Side-chain recognition between a minibinder and an mRNA interferase

The target is an mRNA interferase from Actinomycetota, or possibly one domain of it. Its sequence is: MAGVQPVRVQRGHVWAVALDPTVANEQRGTRPCIVVSNDRFNALPIRQAIVVPLTTRERGFPHHIVVADDGGLNRQSWAMCEAVRAVSTQRFGRFVSTADEETLSTITEQVTLWLSDSG

The binder is a helical minibinder of 82 residues, starting from this sequence: SEEEERLFAEFLKAFEEALSKKEKILRKVAEGGISEEELKKLGKEFMKAFKELMKKFKNLIKAGVSSNIMKIAKILVYTIQN

Structure prediction before any mutation:
Amino acid sequence: MAGVQPVRVQRGHVWAVALDPTVANEQRGTRPCIVVSNDRFNALPIRQAIVVPLTTRERGFPHHIVVADDGGLNRQSWAMCEAVRAVSTQRFGRFVSTADEETLSTITEQVTLWLSDSG
Amino acid sequence: SEEEERLFAEFLKAFEEALSKKEKILRKVAEGGISEEELKKLGKEFMKAFKELMKKFKNLIKAGVSSNIMKIAKILVYTIQN
């Protein structure tokens, strides 16, 4: 009945998000993503959230941050900070978990480094 | 401040325009059948919106808006570019 309820996203939430581009390329599928935008941004009428997608593949990159959450993630996951992006909240599927604050702080710091040109 | 909020609102409006134009191009390409002429027209519309976005972004820098606003703005520009 309530399958059309507005998605309520909060900073620190991990959601399944459809990241399919509309062009036939490698980025297809639903992937857990951690919301890094704050509640003020998330409530703006532009229906966007800023997210960092997760991977279960350990590649050892310093910008892939291990995610500590409340246990809803079934496998060890890393946040790929270089893949930070704004996505429509209409692409959000099921809620997965809530990441802890230390994880959020680390991810935020790494995202900031990746967006720096010359400082 | 009220000035920061006004400038950020202007930036967000420009972001929505640029994102809308980018998404239209991506959708039309994925549908197939778009002519080279229509693609060039859509590309020009996107570039105009992107230039307006960058102008509003520079206004945020000039005003010295809070670091939180700047971080969000940088991510939104990055999304349009990538």

The site on the target draws on helices (R40, F41, T108, V111, T112, W114, L115), strands (Q48, I50, R85, A86) and loops (T22, N38, L44, I46, E82, V84). Structures and outcomes alike are computed, with no laboratory measurement behind them. Each design is made from, and compared with, the best one so far, called the parent.

Incorporating Y78F, in the binder's third helix, is predicted to reduce affinity. The edit keeps the aromatic ring and removes its hydroxyl. Neither the starting design nor the variant can be placed reliably on the target, so no particular contact explains the loss.

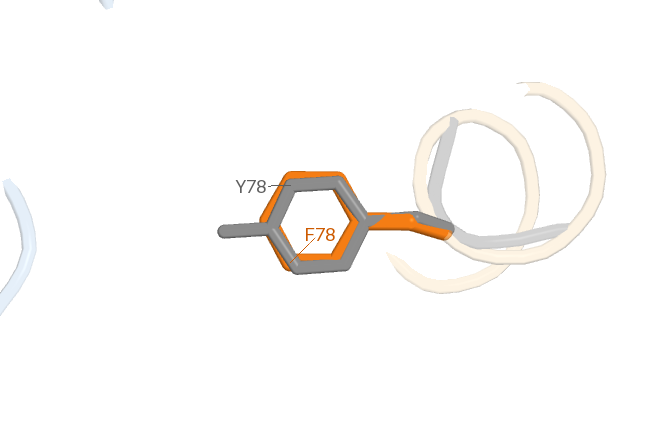
Close-up of Y78F, with the old side chain gray and the new one orange; target residues, blue in other close-ups, are too distant to be drawn. These views use one predicted model apiece and draw its polar contacts as dashes; the text follows the consensus of the predictions, so the two can differ.

The Y78R variant is expected to lose affinity for the target. A flexible, positively charged chain replaces the ring, but the binder's position remains uncertain. Both substitutions suggest a preference for tyrosine without showing why.

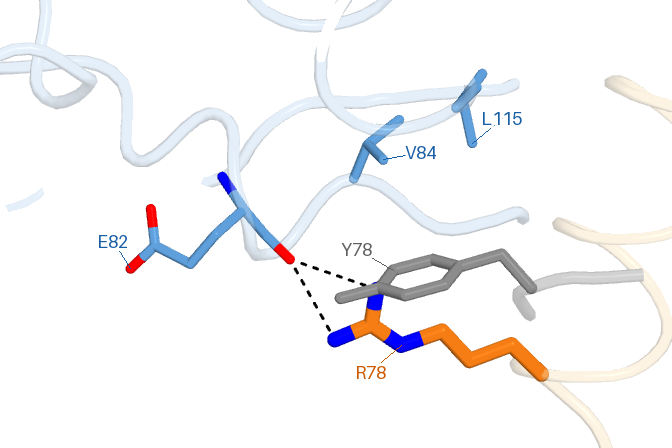
The binder's Y78R edit beside target E82, V84 and L115.

In the L19R variant, the binder's modelled hold on the target is weaker. The edit puts a charge in place of a hydrophobic side chain on the first helix. With no dependable model of either complex, the cause stays open.

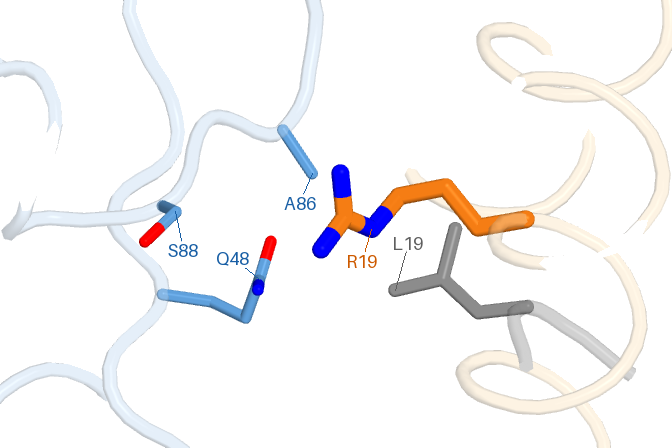
The binder's L19R edit with target Q48, A86 and S88.

In the model, A30D probably leaves the binder worse at binding. Aspartate adds a negative charge to the first helix and generally suits helices less well than alanine, but there are no trustworthy contacts to interpret. The starting design remains the parent.

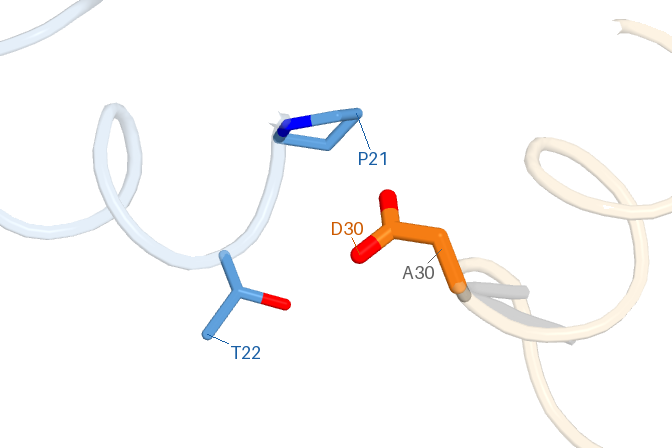
The binder's A30D edit near target P21 and T22.

The predicted interface for E16Q+N68E is better than the parent's, and the binder now takes a well-defined position. Its Q16, on the first helix, rests against target I46. Its E68, on the third, makes a hydrogen bond to target N38 and a salt bridge with target R40. Removing a charge beside a hydrophobic residue and adding one opposite an arginine could both help, so neither edit takes the credit alone. Both are carried forward.

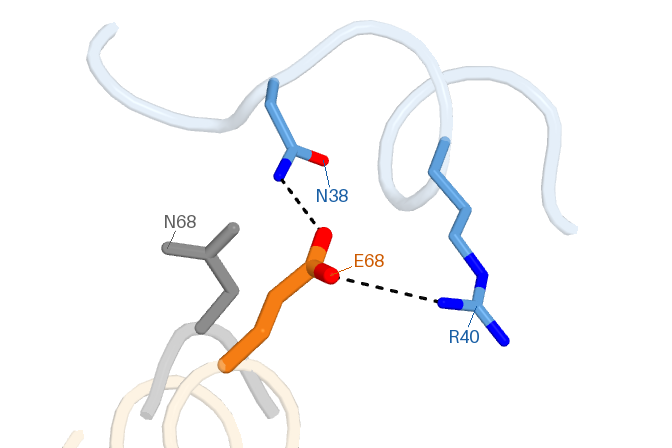
The binder's N68E edit with target N38 and R40.

Incorporating N82Y is predicted to reduce affinity sharply. N82, the binder's last residue, makes no lasting contact with the target, yet with tyrosine there the complex becomes uncertain. The ring may be hard to accommodate, but the parent's contacts do not explain the result.

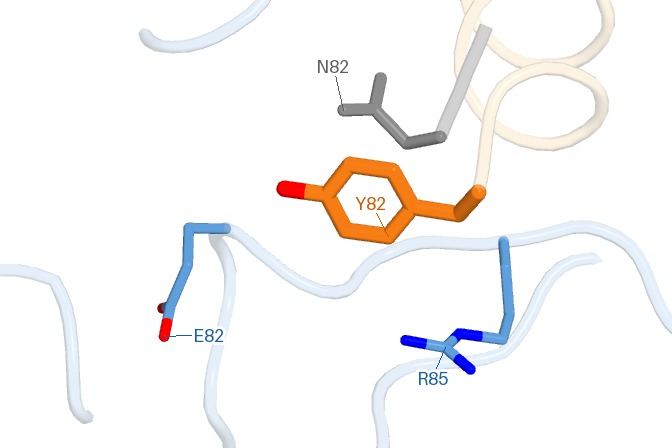
The binder's N82Y edit near target E82 and R85.

The I75M variant is expected to lose much of the parent's affinity. Binder I75, on the third helix, nestles against target I50 and L115, whereas the variant finds no settled placement. Methionine is also hydrophobic, so this patch seems to need the compact, branched shape of isoleucine as well.

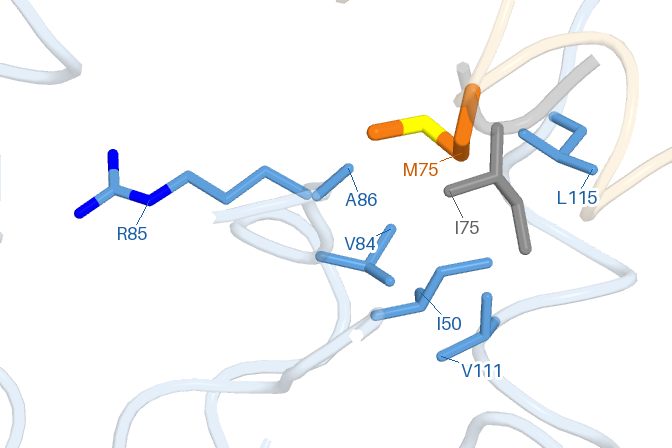
The binder's I75M edit among target I50, V84, R85, A86, V111 and L115.

With Y78R, now made in the E16Q+N68E parent, the modelled hold is far weaker. Binder Y78 lies against target E82, V84 and L115, and forms hydrogen bonds with the target's W114 and E82 backbone. The variant has no reliable binding mode. Arginine can donate hydrogen bonds, but presumably cannot replace a ring that covers nonpolar surface while holding a hydroxyl in place.

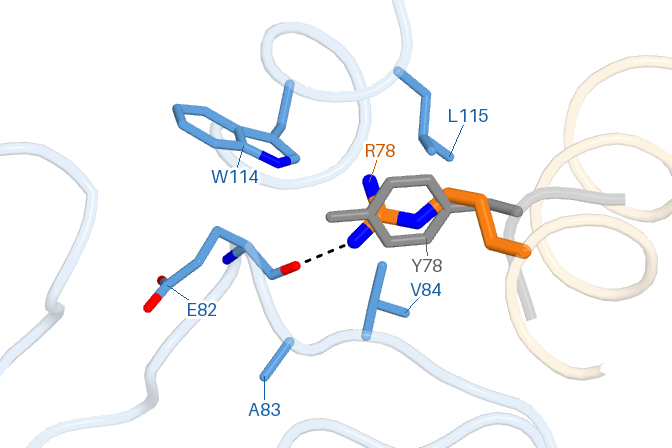
The binder's Y78R edit with target E82, A83, V84, W114 and L115.

In the model, T79D leaves the binder much worse at binding. Binder T79, on the third helix, sits against target R85 and A86 and makes a hydrogen bond to the A86 backbone. With aspartate, the complex is no longer well defined. Although the nearby arginine might seem to invite an acid, this stretch of strand appears to prefer a small, neutral partner.

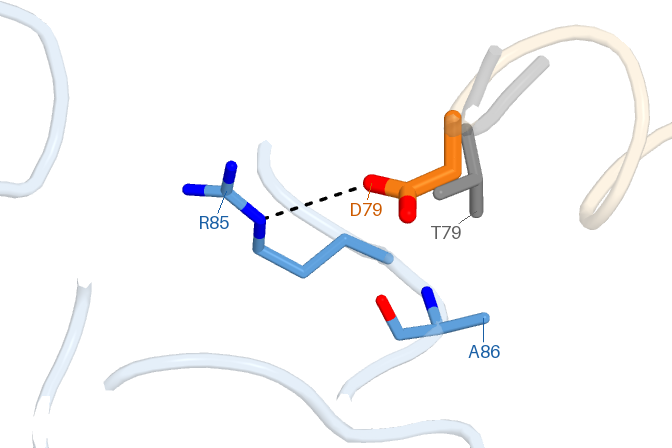
The binder's T79D edit beside target R85 and A86.

For I75T, the predicted interface is far worse than the parent's. Threonine keeps isoleucine's branching but is smaller and polar, and the variant cannot be placed with confidence. It probably covers target I50 and L115 poorly. Taken with I75M, this suggests that both shape and hydrophobicity matter.

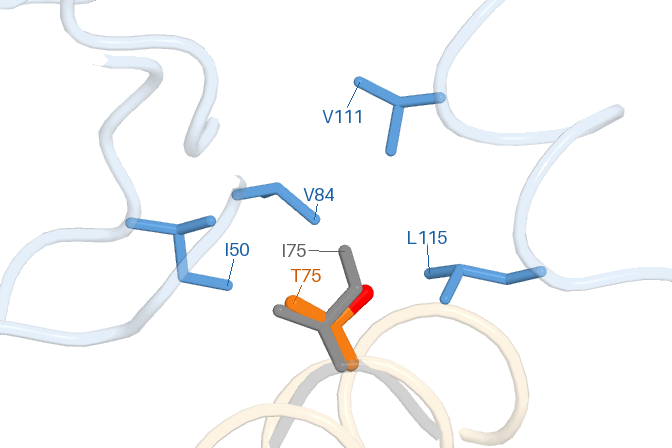
The binder's I75T edit with target I50, V84, V111 and L115.

Incorporating E68V is predicted to cut affinity severely. Valine can form neither the hydrogen bond to target N38 nor the salt bridge with target R40, and the binder loses its defined position. This supports a role for the glutamate in the earlier paired edit, though valine's poorer fit to helices may also count.

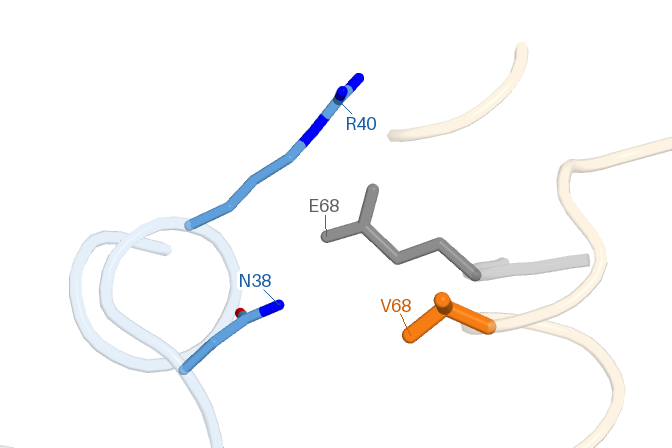
The binder's E68V edit beside target N38 and R40.

The Q16M variant is expected to gain affinity. Where glutamine meets only target I46, methionine lies against both I46 and Q48, and its flexible, nonpolar chain plausibly suits that surface better. Elsewhere, binder I75 gains contact with target V111, while binder E68 loses its salt bridge with target R40, so that particular ion pair appears dispensable. Q16M joins N68E in the parent.

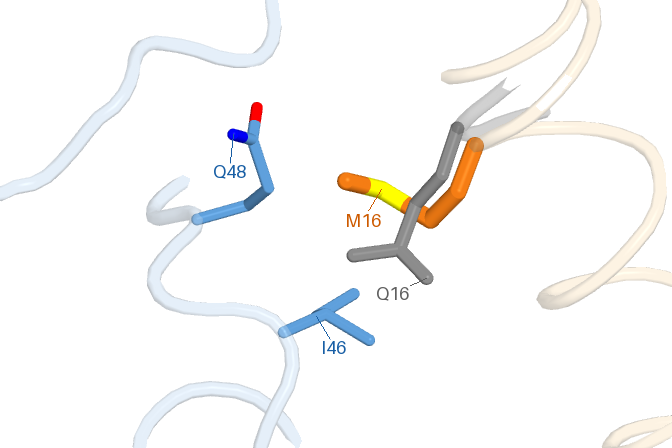
The binder's Q16M edit with target I46 and Q48.

In the L19V variant, the predicted hold is far weaker. Binder L19 only grazes target Q48, and the shorter valine makes no consistent contact. The hydrogen bond from binder T79 to the backbone of target A86 also disappears. Leucine may therefore help to seat the binder's helices, mattering more than its light contact suggests.

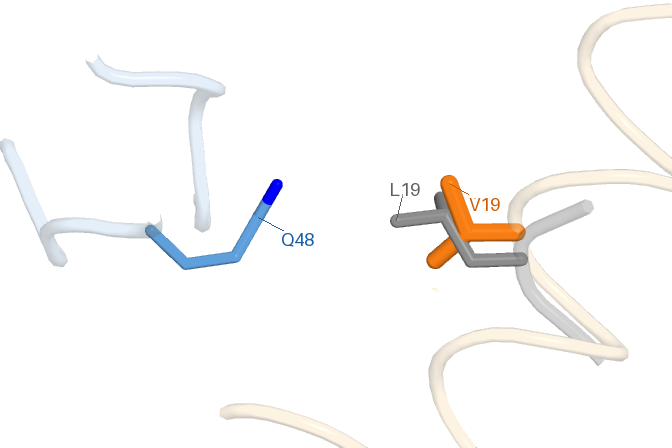
The binder's L19V edit near target Q48.

As modelled, M16I+E68R leaves the binder much worse at binding. The parent's M16 touches target I46 and Q48, and its E68 bonds to target N38, but the variant has no dependable placement. Isoleucine may lack methionine's reach, and arginine may be repelled by target R40. The two effects cannot be separated here.

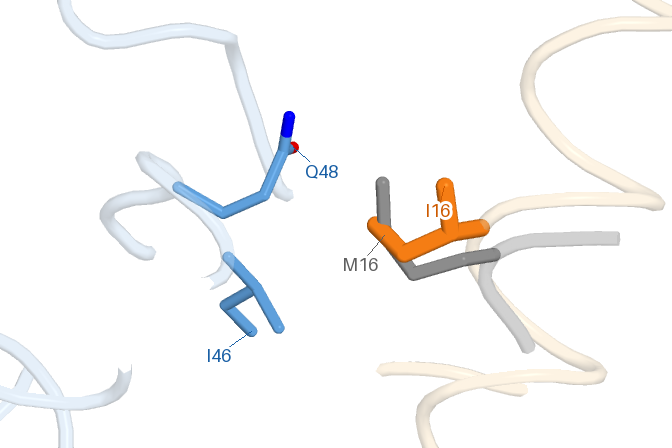
The binder's M16I edit beside target I46 and Q48.

The computed interface for L19S+T79E is far worse than the parent's, and the binder's position becomes uncertain. Serine removes the hydrophobic bulk near target Q48, while glutamate replaces the threonine that meets target R85 and the A86 backbone. The result agrees with earlier losses at both positions, but either edit or both could be responsible.

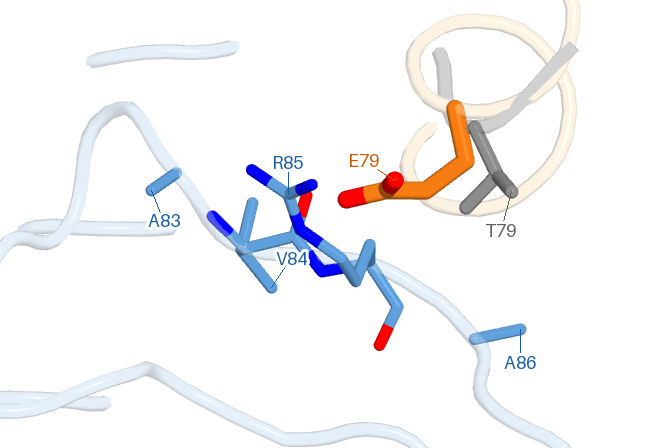
The binder's T79E edit with target A83, V84, R85 and A86.

Incorporating Y78M is predicted to lower affinity greatly. Methionine merely brushes target L115, giving up tyrosine's contact with target V84 and its hydrogen bonds to W114 and the E82 backbone. The third helix seems to shift: binder K71 and K74 now lean on target L115, with K74 also bonding to its backbone, while binder I75 loses target V111 and binder L76 loses target I50. The new contacts apparently fail to compensate.

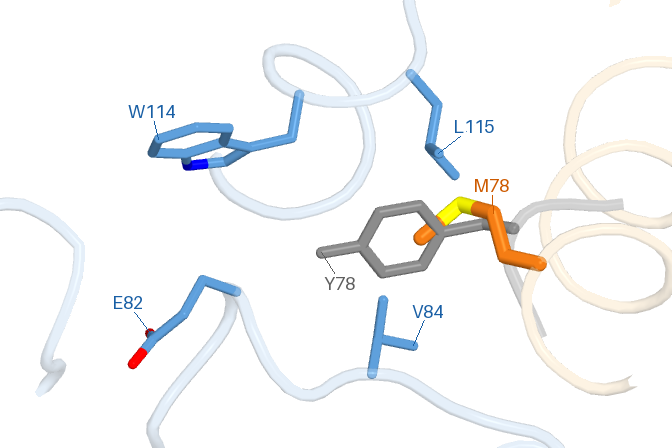
The binder's Y78M edit among target E82, V84, W114 and L115.

The K71L variant is expected to gain a great deal of affinity. Lysine at this third-helix position just reaches target T112, whereas leucine lightly touches target T108, V111, T112 and L115. Such light contacts explain the size of the gain only in part. It may also help to remove a charge, costly to strip of water, from beside a largely nonpolar helix face. K71L is carried forward.

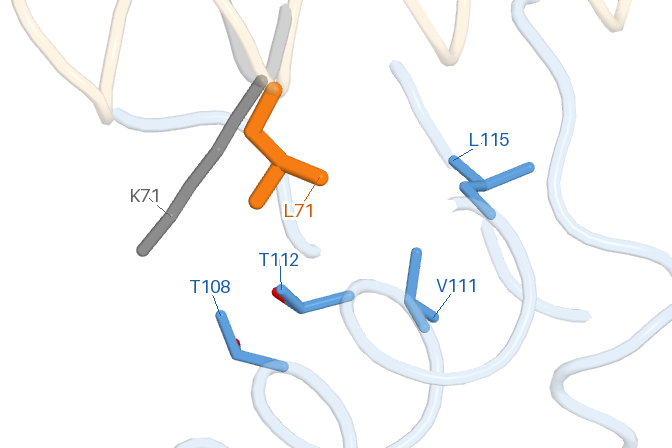
The binder's K71L edit with target T108, V111, T112 and L115.

In the L71Q variant, the modelled hold is weaker. Glutamine makes a hydrogen bond to target T112, but binder E5 loses a salt bridge with target R40, and binder I75 loses contact with target V84. Since leucine outranks both lysine and glutamine, nonpolar character seems more valuable here than an added hydrogen bond.

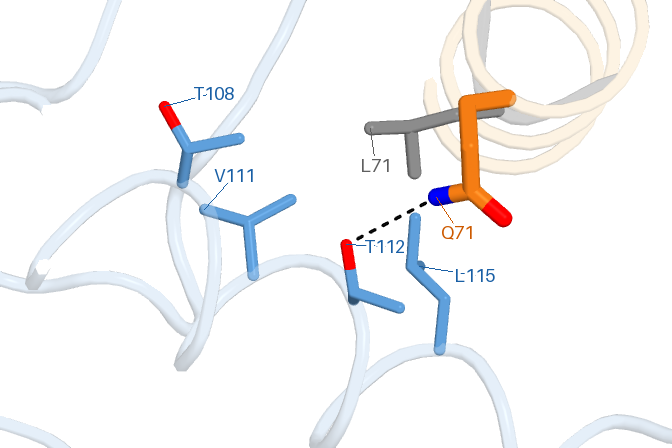
The binder's L71Q edit with target T108, V111, T112 and L115.

In the model, L26F leaves the binder about as good at binding as the parent. Leucine, on the first helix, skims target T22, while phenylalanine rests against target P21 and T22. Extra contact with this loop appears to bring no net benefit, and the parent keeps L26.

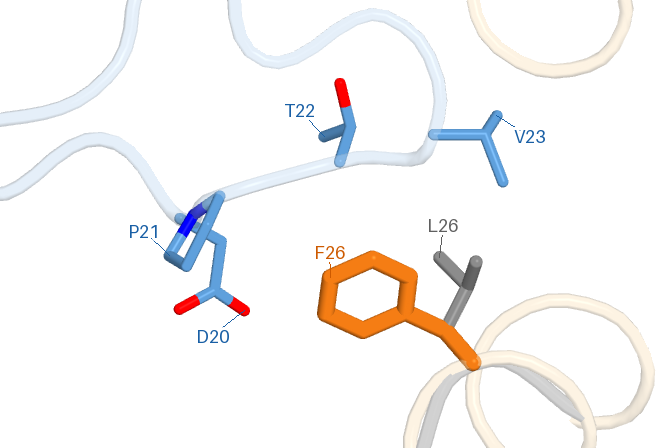
The binder's L26F edit near target D20, P21, T22 and V23.

The best design overall carries E16M+N68E+K71L relative to the start. It is predicted to bind far better than the starting design, with a confidently modelled interface. Its sequence is: SEEEERLFAEFLKAFMEALSKKEKILRKVAEGGISEEELKKLGKEFMKAFKELMKKFKNLIKAGVSSEIMLIAKILVYTIQN

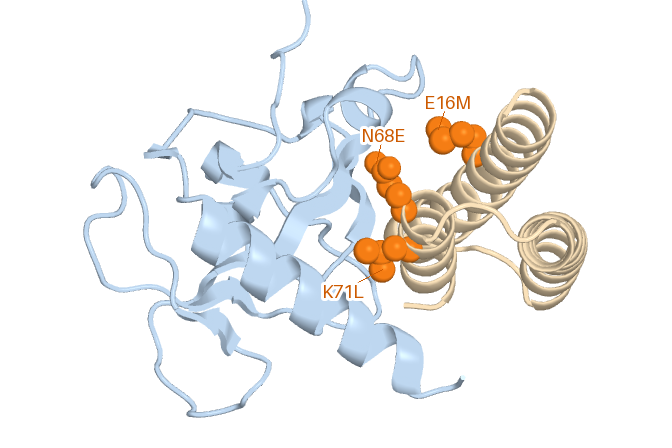
The whole final complex, with the target pale blue, the binder pale orange and the side chains that differ from the start as orange spheres.

The predictions favor a binder whose third helix lays hydrophobic side chains across the target's nonpolar surface. Binder I72 and L76 meet target F41, though neither is varied here. Binder I75 fits against target I50, V84, V111 and L115, and leucine at binder position 71 suits the neighboring target helix. Polar contacts flank this core: binder E68 bonds to target N38, binder T79 to the backbone of target A86, and binder Y78 to the target's W114 and E82 backbone, while its ring covers V84, W114 and L115. On the first helix, the favored design has methionine at 16 against target I46, leucine at 19, and E5 paired with target R40.

The same predictions argue against methionine or threonine at binder position 75, giving up the ring or hydroxyl at 78, and an acid at 79. They also disfavor valine at 68, lysine or glutamine at 71, valine or arginine at 19, and tyrosine at 82. What they reward is well-fitted nonpolar contact that leaves the surrounding hydrogen bonds intact.